Designing an antibody Fv against a Rap1a immunity protein domain

The surface this antibody covers is mostly helical, with an intervening loop that presents a tyrosine among nonpolar and charged side chains. It belongs to a Rap1a immunity protein domain-containing protein from Terriglobia. All the structures and binding changes here are computational predictions, not experimental observations.

The target sequence is: MRHLPRLLMLVTIVSCPAAEQMKVGDLYKMCTSSNQIDKTACSFYVLGVFEGAGLGAGAVRDKSGTFRELKDKPFCVPEGLSSAAMELVVKMKMGEDLAVYPQDREMPAVSFVIGVIVHEFPCQKAN

The starting Fv is: VH: EVQLQQSGAEIVRSGASVKLSCAASGFTYDDLYIHWVKQRPEQGLEWIGWIDIETGKTAYAPKFQGKATMTADTSSNTAYLQLSRLTSEDTAVYFCNGVGQSDDGEPLNYWGQGTTLTVSS VL: DVLMTQTPLSLPVSLGDQASISCRSSQSLLGINGYNLLEWYLQKPGQSPKLLIYKASNRDSGVPDRFSGSGSGTDFTLKISRVEAEDLGVYYCFQVYSGHLTFGGGTKLEIK

Folding the sequences together gives this model.
């Protein structure tokens, strides 16, 4: 998510902070909030990163500009994994990291969530 | 100035409970975690758990589930460790370790002076 | 449950010697973003522990450059290039990778 579409930039006239990067600290506060709007925002953010990362792995361009699926996927989604289970893992990992390195709250949330996904859902190599 | 001030030494009878405190200053309010660490006489360090001062969320080592209860008072930036059903195995020094950052955003890892608990029979 | 094993248990040295302390974990401590989630602490006699090294190789503020941490995965080393009297005490490694944090058993650095 390095570049906003031109149309999305025009929509920011309605005070959307889409150009600002969500940070781990902000995501964690939403995920642990008692406020239902915040909890829902946490759920959709995590799901969006997960789905976007999955699509990105299937939409890599070669030298000719042709889309190709990655043969060595960076993570493998278990069939039937619930979005609630994914969110719980991400929330737990954020809490564990911030308890030791609170300064990590300034890290990009998208990078952290992808890191959790890659770390927790490795592709099973034979054996 | 960053400081963690722990409560004074305690002598408590077997079977009773005790509540130890750790008052933090010089950390930013909403980014402070307090870890509790046990050290028995002439022995190594054992991690008990952590508490997020702002939210009250906790994590415990399995050995201390049911033995230790961590709480916090956000308004005074103070963490508490309650130990229940004391036995001679609970005789130790208890340290608090503050993990957070300064007003300038510098990462901080500071330790209190320790509280000596003696459990008498 | 991550088991942390330190060697040696006791390390007698002369002042000015180089010292090396080993820490091994029962599983990899390589965490998210490629950092090894291991810390080193020094506890001098009668004092609280003090952080020396975080993320396996980074010195905490104010720690002399004679201290260095290295290693990755399951094997980690703390080195002291020239031991001074103020360095004597017990060294602990501490894994911060899992949700249940664990210390190593300690290595006592003492005069021969």
């Amino acid at each position: 998510m390095r570049h906003l579409p031109r149309l999305l930039m025009l929509v920011t006239i309605v005070s959307c902070p889409a150009a600002e990067q969500m940070k781990v600290g902000d995501l964690y506060k939403m995920c642990t909030s008692s406020n239902q709007i915040d909890k829902t925002a946490c759920s959709f953010y995590v799901l969006g990163v997960f789905e976007g990362a999955g699509l990105g792995a299937g939409a890599v361009r070669d030298k000719s500009g042709t889309f190709r699926e990655l043969k060595d996927k960076p993570f493998c989604v278990p069939e039937g994994l619930s979005s609630a289970a994914m969110e719980l893992v991400v929330k737990m990992k954020m809490g564990e990291d911030l308890a030791v390195y609170p300064q990590d709250r300034e890290m990009p949330a998208v990078s952290f969530v992808i890191g959790v996904i890659v770390h927790e859902f490795p592709c099973q190599k034979a054996n | 100035e960053v400081q963690l001030q722990q409560s004074g030494a305690e002598i408590v009878r077997s079977g009773a409970s005790v509540k130890l405190s750790c008052a933090a200053s010089g950390f930013t309010y909403d980014d402070l975690y307090i870890h509790w660490v046990k050290q028995r006489p002439e022995q190594g360090l054992e991690w008990i758990g952590w508490i997020d001062i702002e939210t009250g969320k906790t994590a415990y080592a399995p050995k201390f589930q049911g033995k230790a209860t961590m709480t916090a008072d956000t308004s005074s930036n103070t963490a508490y460790l309650q130990l229940s059903r004391l036995t001679s195995e609970d005789t130790a020094v208890y340290f608090c370790n503050g993990v957070g950052q300064s007003d300038d955003g510098e990462p901080l890892n500071y330790w209190g002076q320790g509280t000596t608990l003696t459990v008498s029979s | 449950d991550v088991l942390m094993t330190q060697t040696p248990l006791s390390l007698p040295v002369s002042l000015g010697d180089q010292a090396s302390i080993s820490c091994r974990s029962s599983q990899s401590l390589l965490g998210i973003n490629g950092y090894n989630l291991l810390e080193w602490y020094l506890q001098k006699p009668g004092q609280s522990p003090k952080l020396l090294i975080y993320k396996a190789s980074n010195r905490d503020s104010g720690v002399p450059d004679r201290f260095s941490g290295s290693g990755s995965g399951t094997d980690f080393t703390l080195k002291i290039s020239r031991v001074e009297a103020e360095d004597l005490g017990v060294y602990y490694c501490f894994q911060v990778y899992s949700g249940h944090l664990t210390f190593g058993g300690g290595t006592k650095l003492e005069i021969k």

Numbering runs sequentially along each chain, not by an antibody scheme. Binder residues carry VH or VL, and unprefixed residues are the target's.

At the start, the target's loop tyrosine, Tyr101, lies among VL Leu37, VL Tyr54, VL Lys55 and VL Val96 and hydrogen-bonds to VL Glu39. VH covers the neighbouring Leu98, Ala99, Val100 and Pro102, while VL Ile32 rests on a helix around Phe112 and Val116. Salt bridges join VH Asp31 to Arg105 and VL Lys55 to Asp104.

Would you say that VL Gly99Leu, in CDR-L3, raises binding? It doesn't; predicted binding falls sharply. The glycine only grazes Glu96, and with leucine there the Fv cannot be placed on the target with confidence. The loop may need glycine's small size or backbone freedom, though there is no reliable structure to confirm this. The starting design remains the running best.

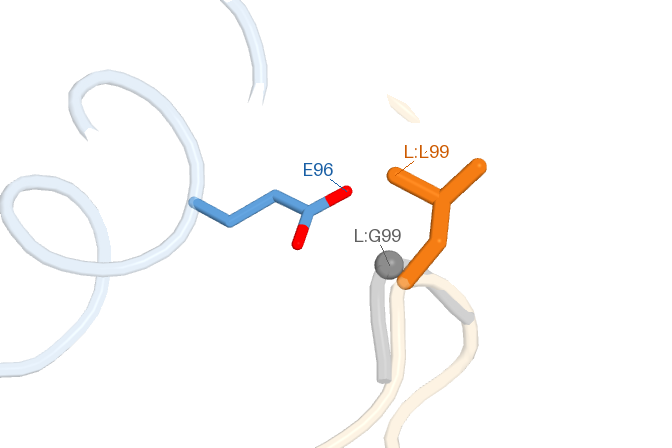
VL Gly99Leu is shown near target Glu96, with the old side chain gray, the new one orange and target residues blue. Here and below, any dashes link polar atoms that lie close in one sampled model; the text follows the consensus of the predictions, so the two can differ.

Could VL Leu37Met, in CDR-L1, give the target a stronger partner? Yes, a stronger one is predicted, and it becomes the running best. Both side chains lie against Tyr101, but nearby VL Ile32 now reaches Lys93, and VL Asn33 gains hydrogen bonds to Asp97 and Asp104. Flexible, unbranched methionine plausibly preserves the nonpolar contact while letting the rest of the loop settle against the target.

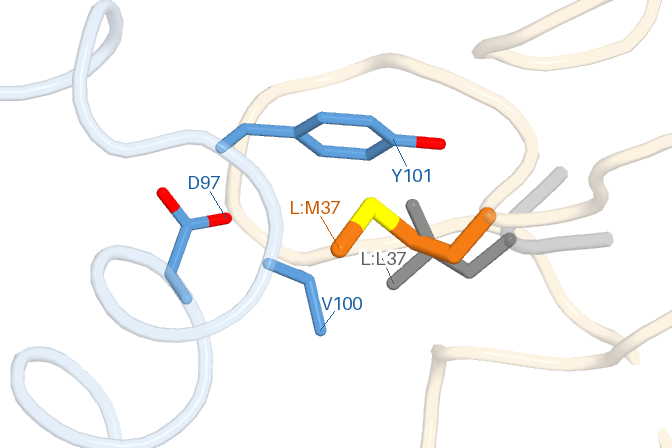
VL Leu37Met is shown with target Asp97, Val100 and Tyr101.

Does VH Val99Arg/VL Tyr54Trp reduce affinity? No, it raises the computed affinity, and both mutations are carried forward. In CDR-H3, arginine retains valine's packing against Val100 and Pro102 and adds a hydrogen bond to the Val100 backbone, as suits a long hydrocarbon stem with a donor at its tip. The framework tryptophan meets Tyr101 as the tyrosine did, and VH Pro107 gains contact with Gln103. This variant alone cannot divide the credit.

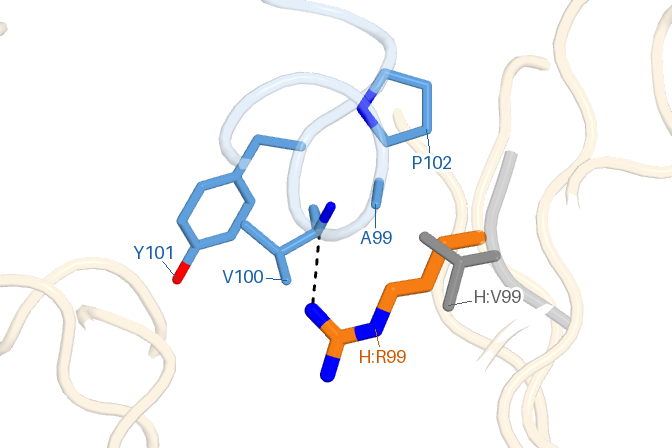
VH Val99Arg appears beside target Ala99, Val100, Tyr101 and Pro102.

Should we expect the framework variant VL Trp54Leu to keep, gain or lose binding? It is likely to keep it, and the running best stands. Leucine scarcely reaches Tyr101, and VL Lys55 loses its backbone hydrogen bond to Tyr101 and its salt bridge to Asp104. Those losses cost surprisingly little. An aromatic ring seems optional here, hinting that arginine mattered more in the previous pair.

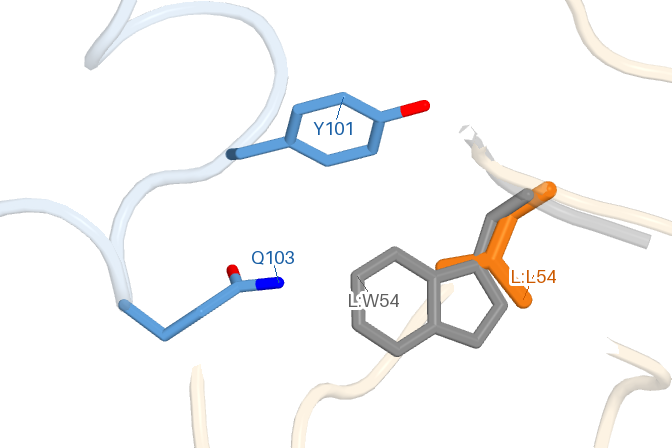
VL Trp54Leu is drawn with target Tyr101 and Gln103.

Does the VL Asn33Lys/Tyr97Lys variant hold the target more tightly? Seemingly not; its modelled grip stays similar, and neither mutation is kept. In CDR-L1, lysine trades a hydrogen bond to Asp97 for packing against Met107. In CDR-L3, lysine still hydrogen-bonds to His119 but lacks the ring's packing. Some contacts around Tyr101 also disappear, so the contacts alone do not explain the level result.

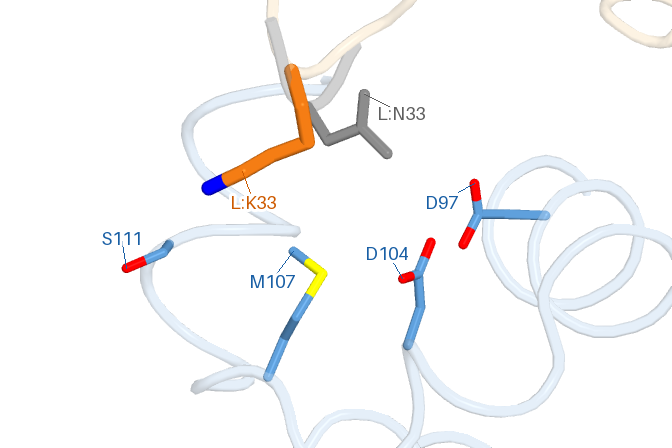
VL Asn33Lys is shown with target Asp97, Asp104, Met107 and Ser111.

Can you say whether VH Arg99Asp raises binding? It doesn't; it lowers predicted binding greatly, so arginine stays. Where arginine lay along Val100 and Pro102, the aspartate variant has no dependable bound structure. A short carboxylate would offer little nonpolar surface and could not donate a hydrogen bond to a backbone carbonyl, which may account for the drop.

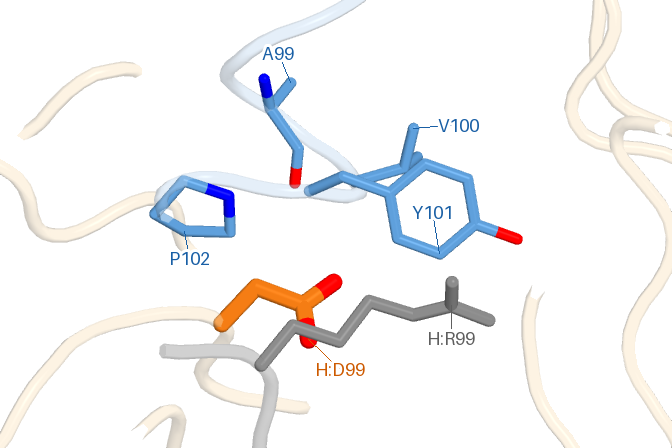
VH Arg99Asp is drawn beside target Ala99 through Pro102.

Would VL Ile32Pro/Tyr97Val make a stronger partner than the running best? Yes, by prediction, and this variant takes its place. Proline in CDR-L1 keeps isoleucine's contacts with Phe112 and Val116 and meets Lys93, while leaving Gly115 and His119. Valine in CDR-L3 gives up His119 and merely brushes Lys93 and Glu96. VL Asn33 gains packing against Phe112. Proline may steady the loop against this helical patch, but neither mutation is tested alone.

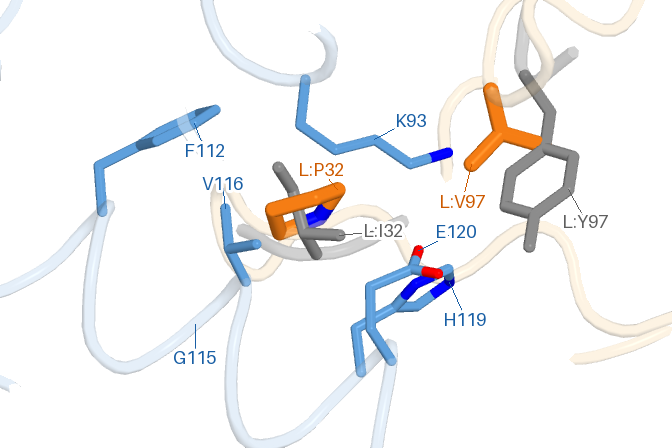
VL Ile32Pro/Tyr97Val appears with target Lys93, Phe112, Gly115, Val116, His119 and Glu120.

Does VH Gly105Asp/Pro107Val, in CDR-H3, reduce affinity? No, computed affinity stays about level, and the pair is not adopted. Glycine has no lasting target contact, and aspartate only skims Arg105, forming no salt bridge despite the opposite charges. Valine takes over proline's contact with Gln103, and VL Pro32 picks up Gly115. These shifts are apparently too minor to matter.

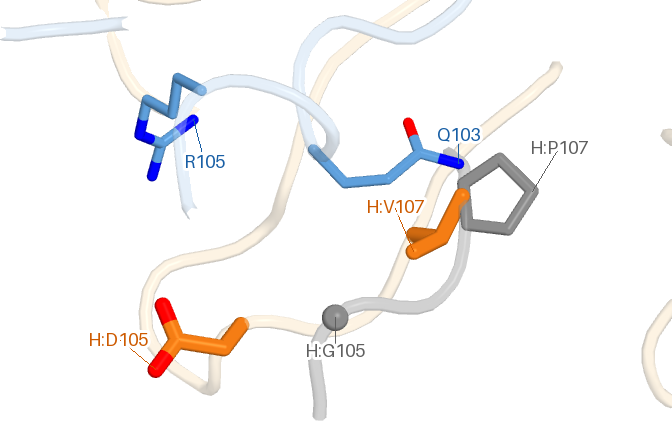
VH Gly105Asp/Pro107Val is shown near target Gln103 and Arg105.

Is VL Glu39Lys, at the end of CDR-L1, expected to keep, gain or lose binding? It is likely to lose a great deal, and glutamate stays. Lysine still lies against Tyr101, but its hydrogen bond goes to the Val100 backbone instead. Packing is also lost between VH Tyr33 and Pro102, VH Arg99 and Val100, and VH Gln101 and Gln103. Reversing the charge probably removes an acceptor for the tyrosine hydroxyl and unsettles the fit of both chains.

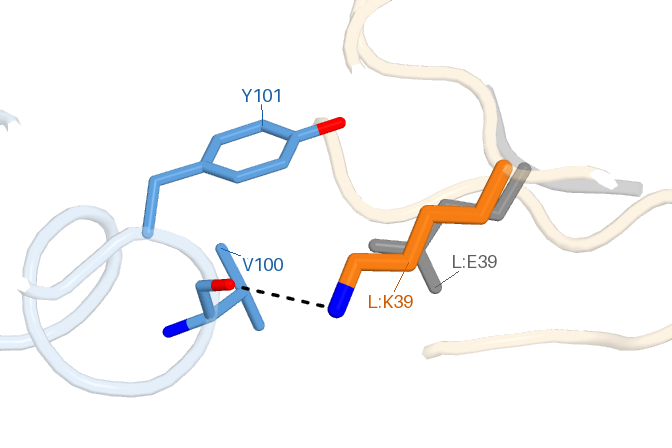
VL Glu39Lys is drawn with target Val100 and Tyr101.

Does VL Met37Arg/Val96Asn tighten the hold on the target? Seemingly not; the modelled grip loosens, and the variant is set aside. Arginine forms salt bridges with Asp97 and Asp104, and asparagine in CDR-L3 still meets Val100, but both positions let go of Tyr101. VL Pro32 loses Lys93 and Phe112, and VL Asn33 loses its bond to Asp97. The new charge pairs apparently cannot repay the lost packing.

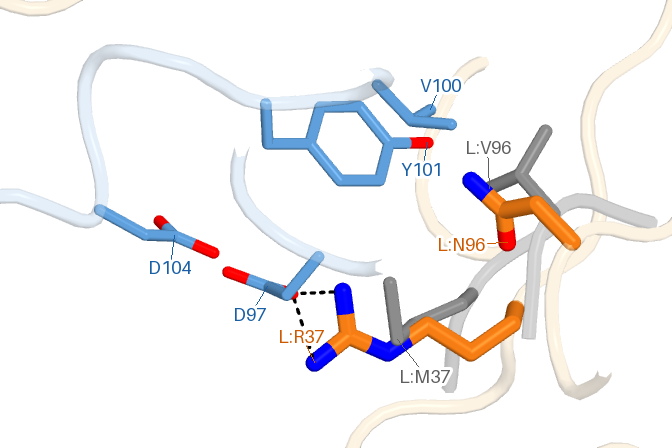
VL Met37Arg/Val96Asn appears with target Asp97, Val100, Tyr101 and Asp104.

Would you say that VH Tyr29Gln, in CDR-H1, raises binding? It doesn't; predicted binding is flat, and the running best is unchanged. Tyrosine hardly reaches Arg105, and glutamine makes no persistent contact. Although VH Gln101 slips off Gln103, the result fits a peripheral position that contributes little.

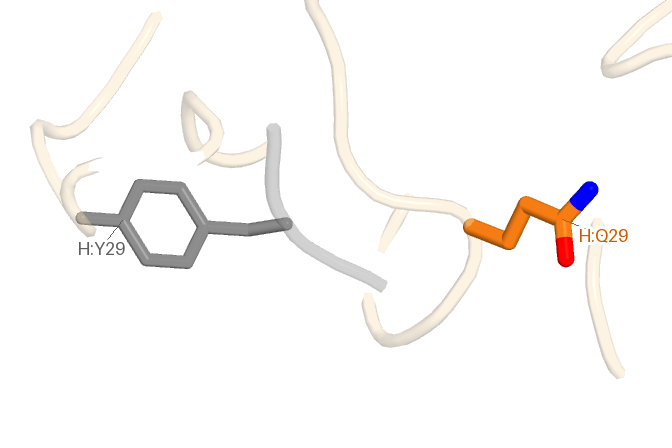
VH Tyr29Gln is shown with the old binder laid onto the new pose and no target residue close enough to draw.

Could VH Gly105Phe/VL Glu39Lys give the target a stronger partner? No, a far weaker one is predicted, and it is dropped. Phenylalanine reaches Glu106, which glycine did not, while lysine again touches Tyr101 without glutamate's hydrogen bond. Since VL Glu39Lys alone causes a large predicted loss, it is the probable cause here, and the added packing does not rescue it.

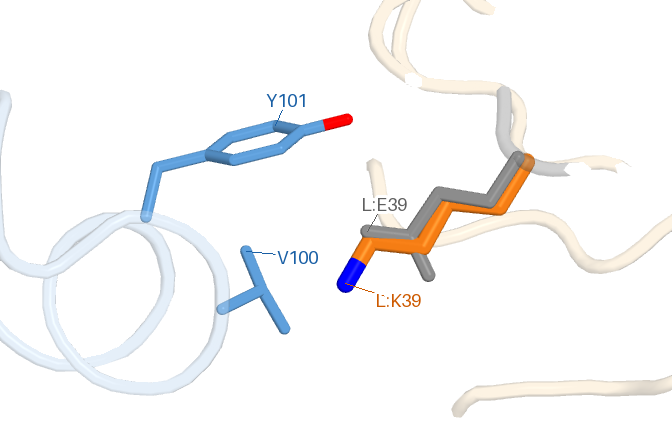
VL Glu39Lys is shown beside target Val100 and Tyr101.

Does VH Gly100Ala/VL Asn33Ser reduce affinity? No, it leaves computed affinity about as it is, and neither mutation is retained. Alanine in CDR-H3, like glycine, just grazes Pro102. Serine keeps the packing against Met107 and Phe112 but loses asparagine's hydrogen bonds to Asp97 and Asp104. Meanwhile VH Gln101 gains Arg105, and VL Pro32 exchanges Lys93 for Gly115. Either these contacts compensate, or the lost bonds are worth little more than bonds to water.

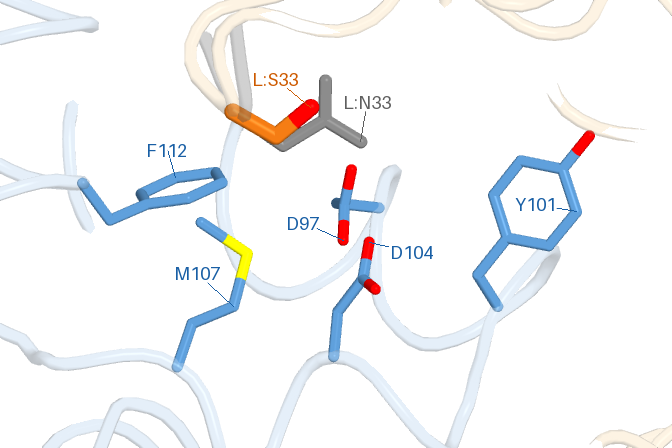
VL Asn33Ser is drawn with target Asp97, Tyr101, Asp104, Met107 and Phe112.

Should VH Tyr29Asn/VL Leu30Tyr keep, gain or lose binding? It is likely to keep it, without displacing the running best. The VH mutation again removes only a glancing contact with Arg105. In CDR-L1, tyrosine rests against His119 in place of leucine's backbone hydrogen bond, and VL Asn33 adds packing against Asp97. This looks like an even exchange.

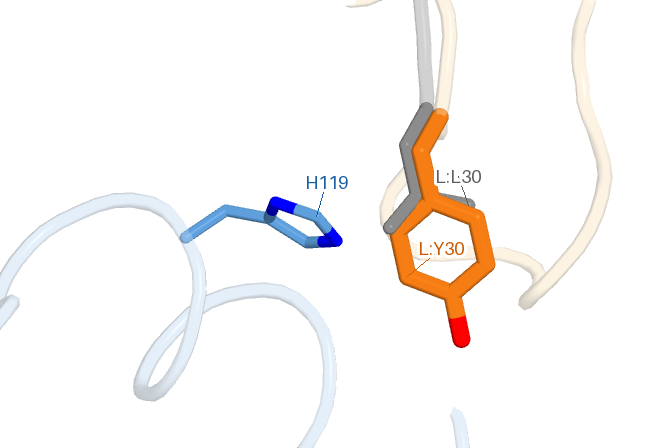
VL Leu30Tyr appears next to target His119.

Does the VH Arg99Gly/VL Asn33His variant hold on more tightly? Seemingly not; its modelled grip loosens greatly, and it is discarded. Glycine abandons Val100 and scarcely meets Pro102, while histidine keeps Asp97 and Met107 but loses Asp104 and Phe112. The salt bridge from VH Asp31 to Arg105 goes too, as does packing of VH Tyr33 with Pro102 and VL Pro32 with Lys93. Earlier variants tolerate replacing VL Asn33, so the missing arginine is the likelier cause, though histidine may contribute.

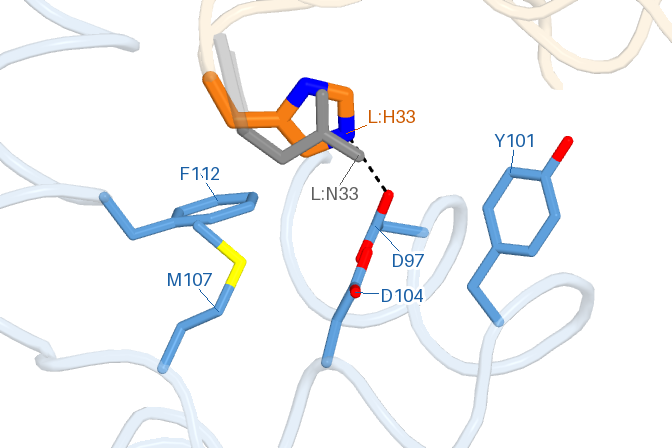
VL Asn33His is shown with target Asp97, Tyr101, Asp104, Met107 and Phe112.

Can you say whether VH Gln101Tyr/VL Asn33Arg raises binding? It doesn't; predicted binding falls, and the running best stands. In CDR-H3, tyrosine extends glutamine's contact with Gln103 to Pro102 and Arg105, and hydrogen-bonds to the backbone of Pro102 and Gln103. Arginine lies along Met107, Ser111 and Phe112 without asparagine's bonds to the target aspartates, and VL Pro32 loses Lys93 and Phe112. The bulky arginine may displace CDR-L1, but the two effects cannot be separated.

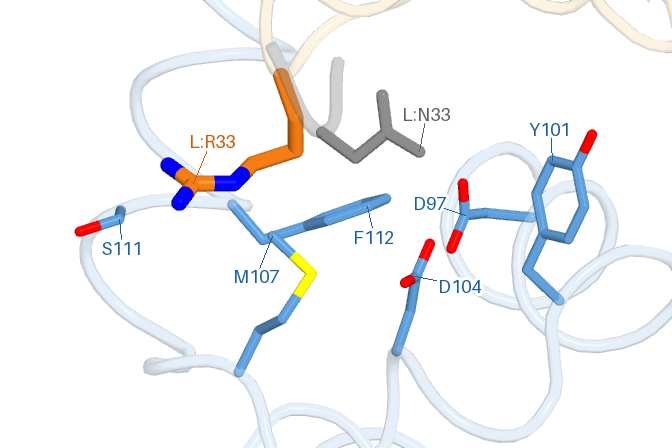
VL Asn33Arg is drawn with target Asp97, Tyr101, Asp104, Met107, Ser111 and Phe112.

The overall best design carries VH Val99Arg and VL Ile32Pro/Leu37Met/Tyr54Trp/Tyr97Val. It is predicted to bind far better than the start, with a confidently modelled interface.

Its sequence is: VH: EVQLQQSGAEIVRSGASVKLSCAASGFTYDDLYIHWVKQRPEQGLEWIGWIDIETGKTAYAPKFQGKATMTADTSSNTAYLQLSRLTSEDTAVYFCNGRGQSDDGEPLNYWGQGTTLTVSS VL: DVLMTQTPLSLPVSLGDQASISCRSSQSLLGPNGYNMLEWYLQKPGQSPKLLIWKASNRDSGVPDRFSGSGSGTDFTLKISRVEAEDLGVYYCFQVVSGHLTFGGGTKLEIK

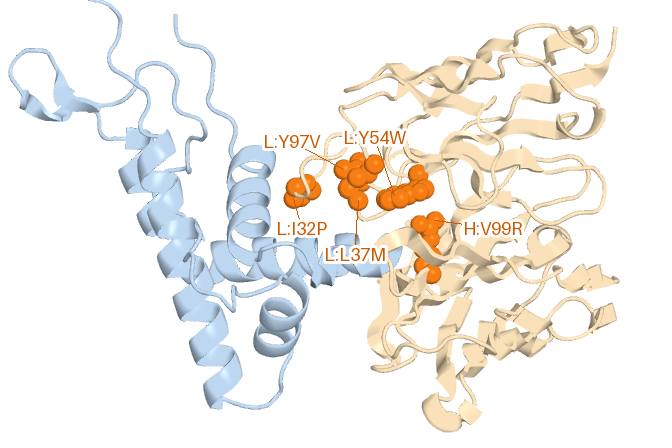
The whole final complex shows the target in pale blue and the binder in pale orange, with side chains that differ from the start as orange spheres.

What, then, does this target want? The predictions favor a binder that encloses Val100, Tyr101 and Pro102. That means arginine at VH 99 for packing and a bond to the target backbone, glutamate at VL 39 to hydrogen-bond with Tyr101, and nonpolar side chains against that ring, here VL Met37 and VL Val96. Around this core, VH Tyr33, VH His35 and VH Trp50 hold Ala99, and VH Asp31 and VL Lys55 supply salt bridges, though none of these is tested by mutation.

The predictions also favor keeping CDR-L1 against Phe112 and Val116, with proline at VL 32 accompanied by valine at VL 97. They allow some latitude at VH 29, VL 30 and VL 54, while the evidence at VL 33 is mixed and comes only from paired mutations. They argue against lysine at VL 39, aspartate or probably glycine at VH 99, leucine in place of VL Gly99, and trading the packing around Tyr101 for extra salt bridges.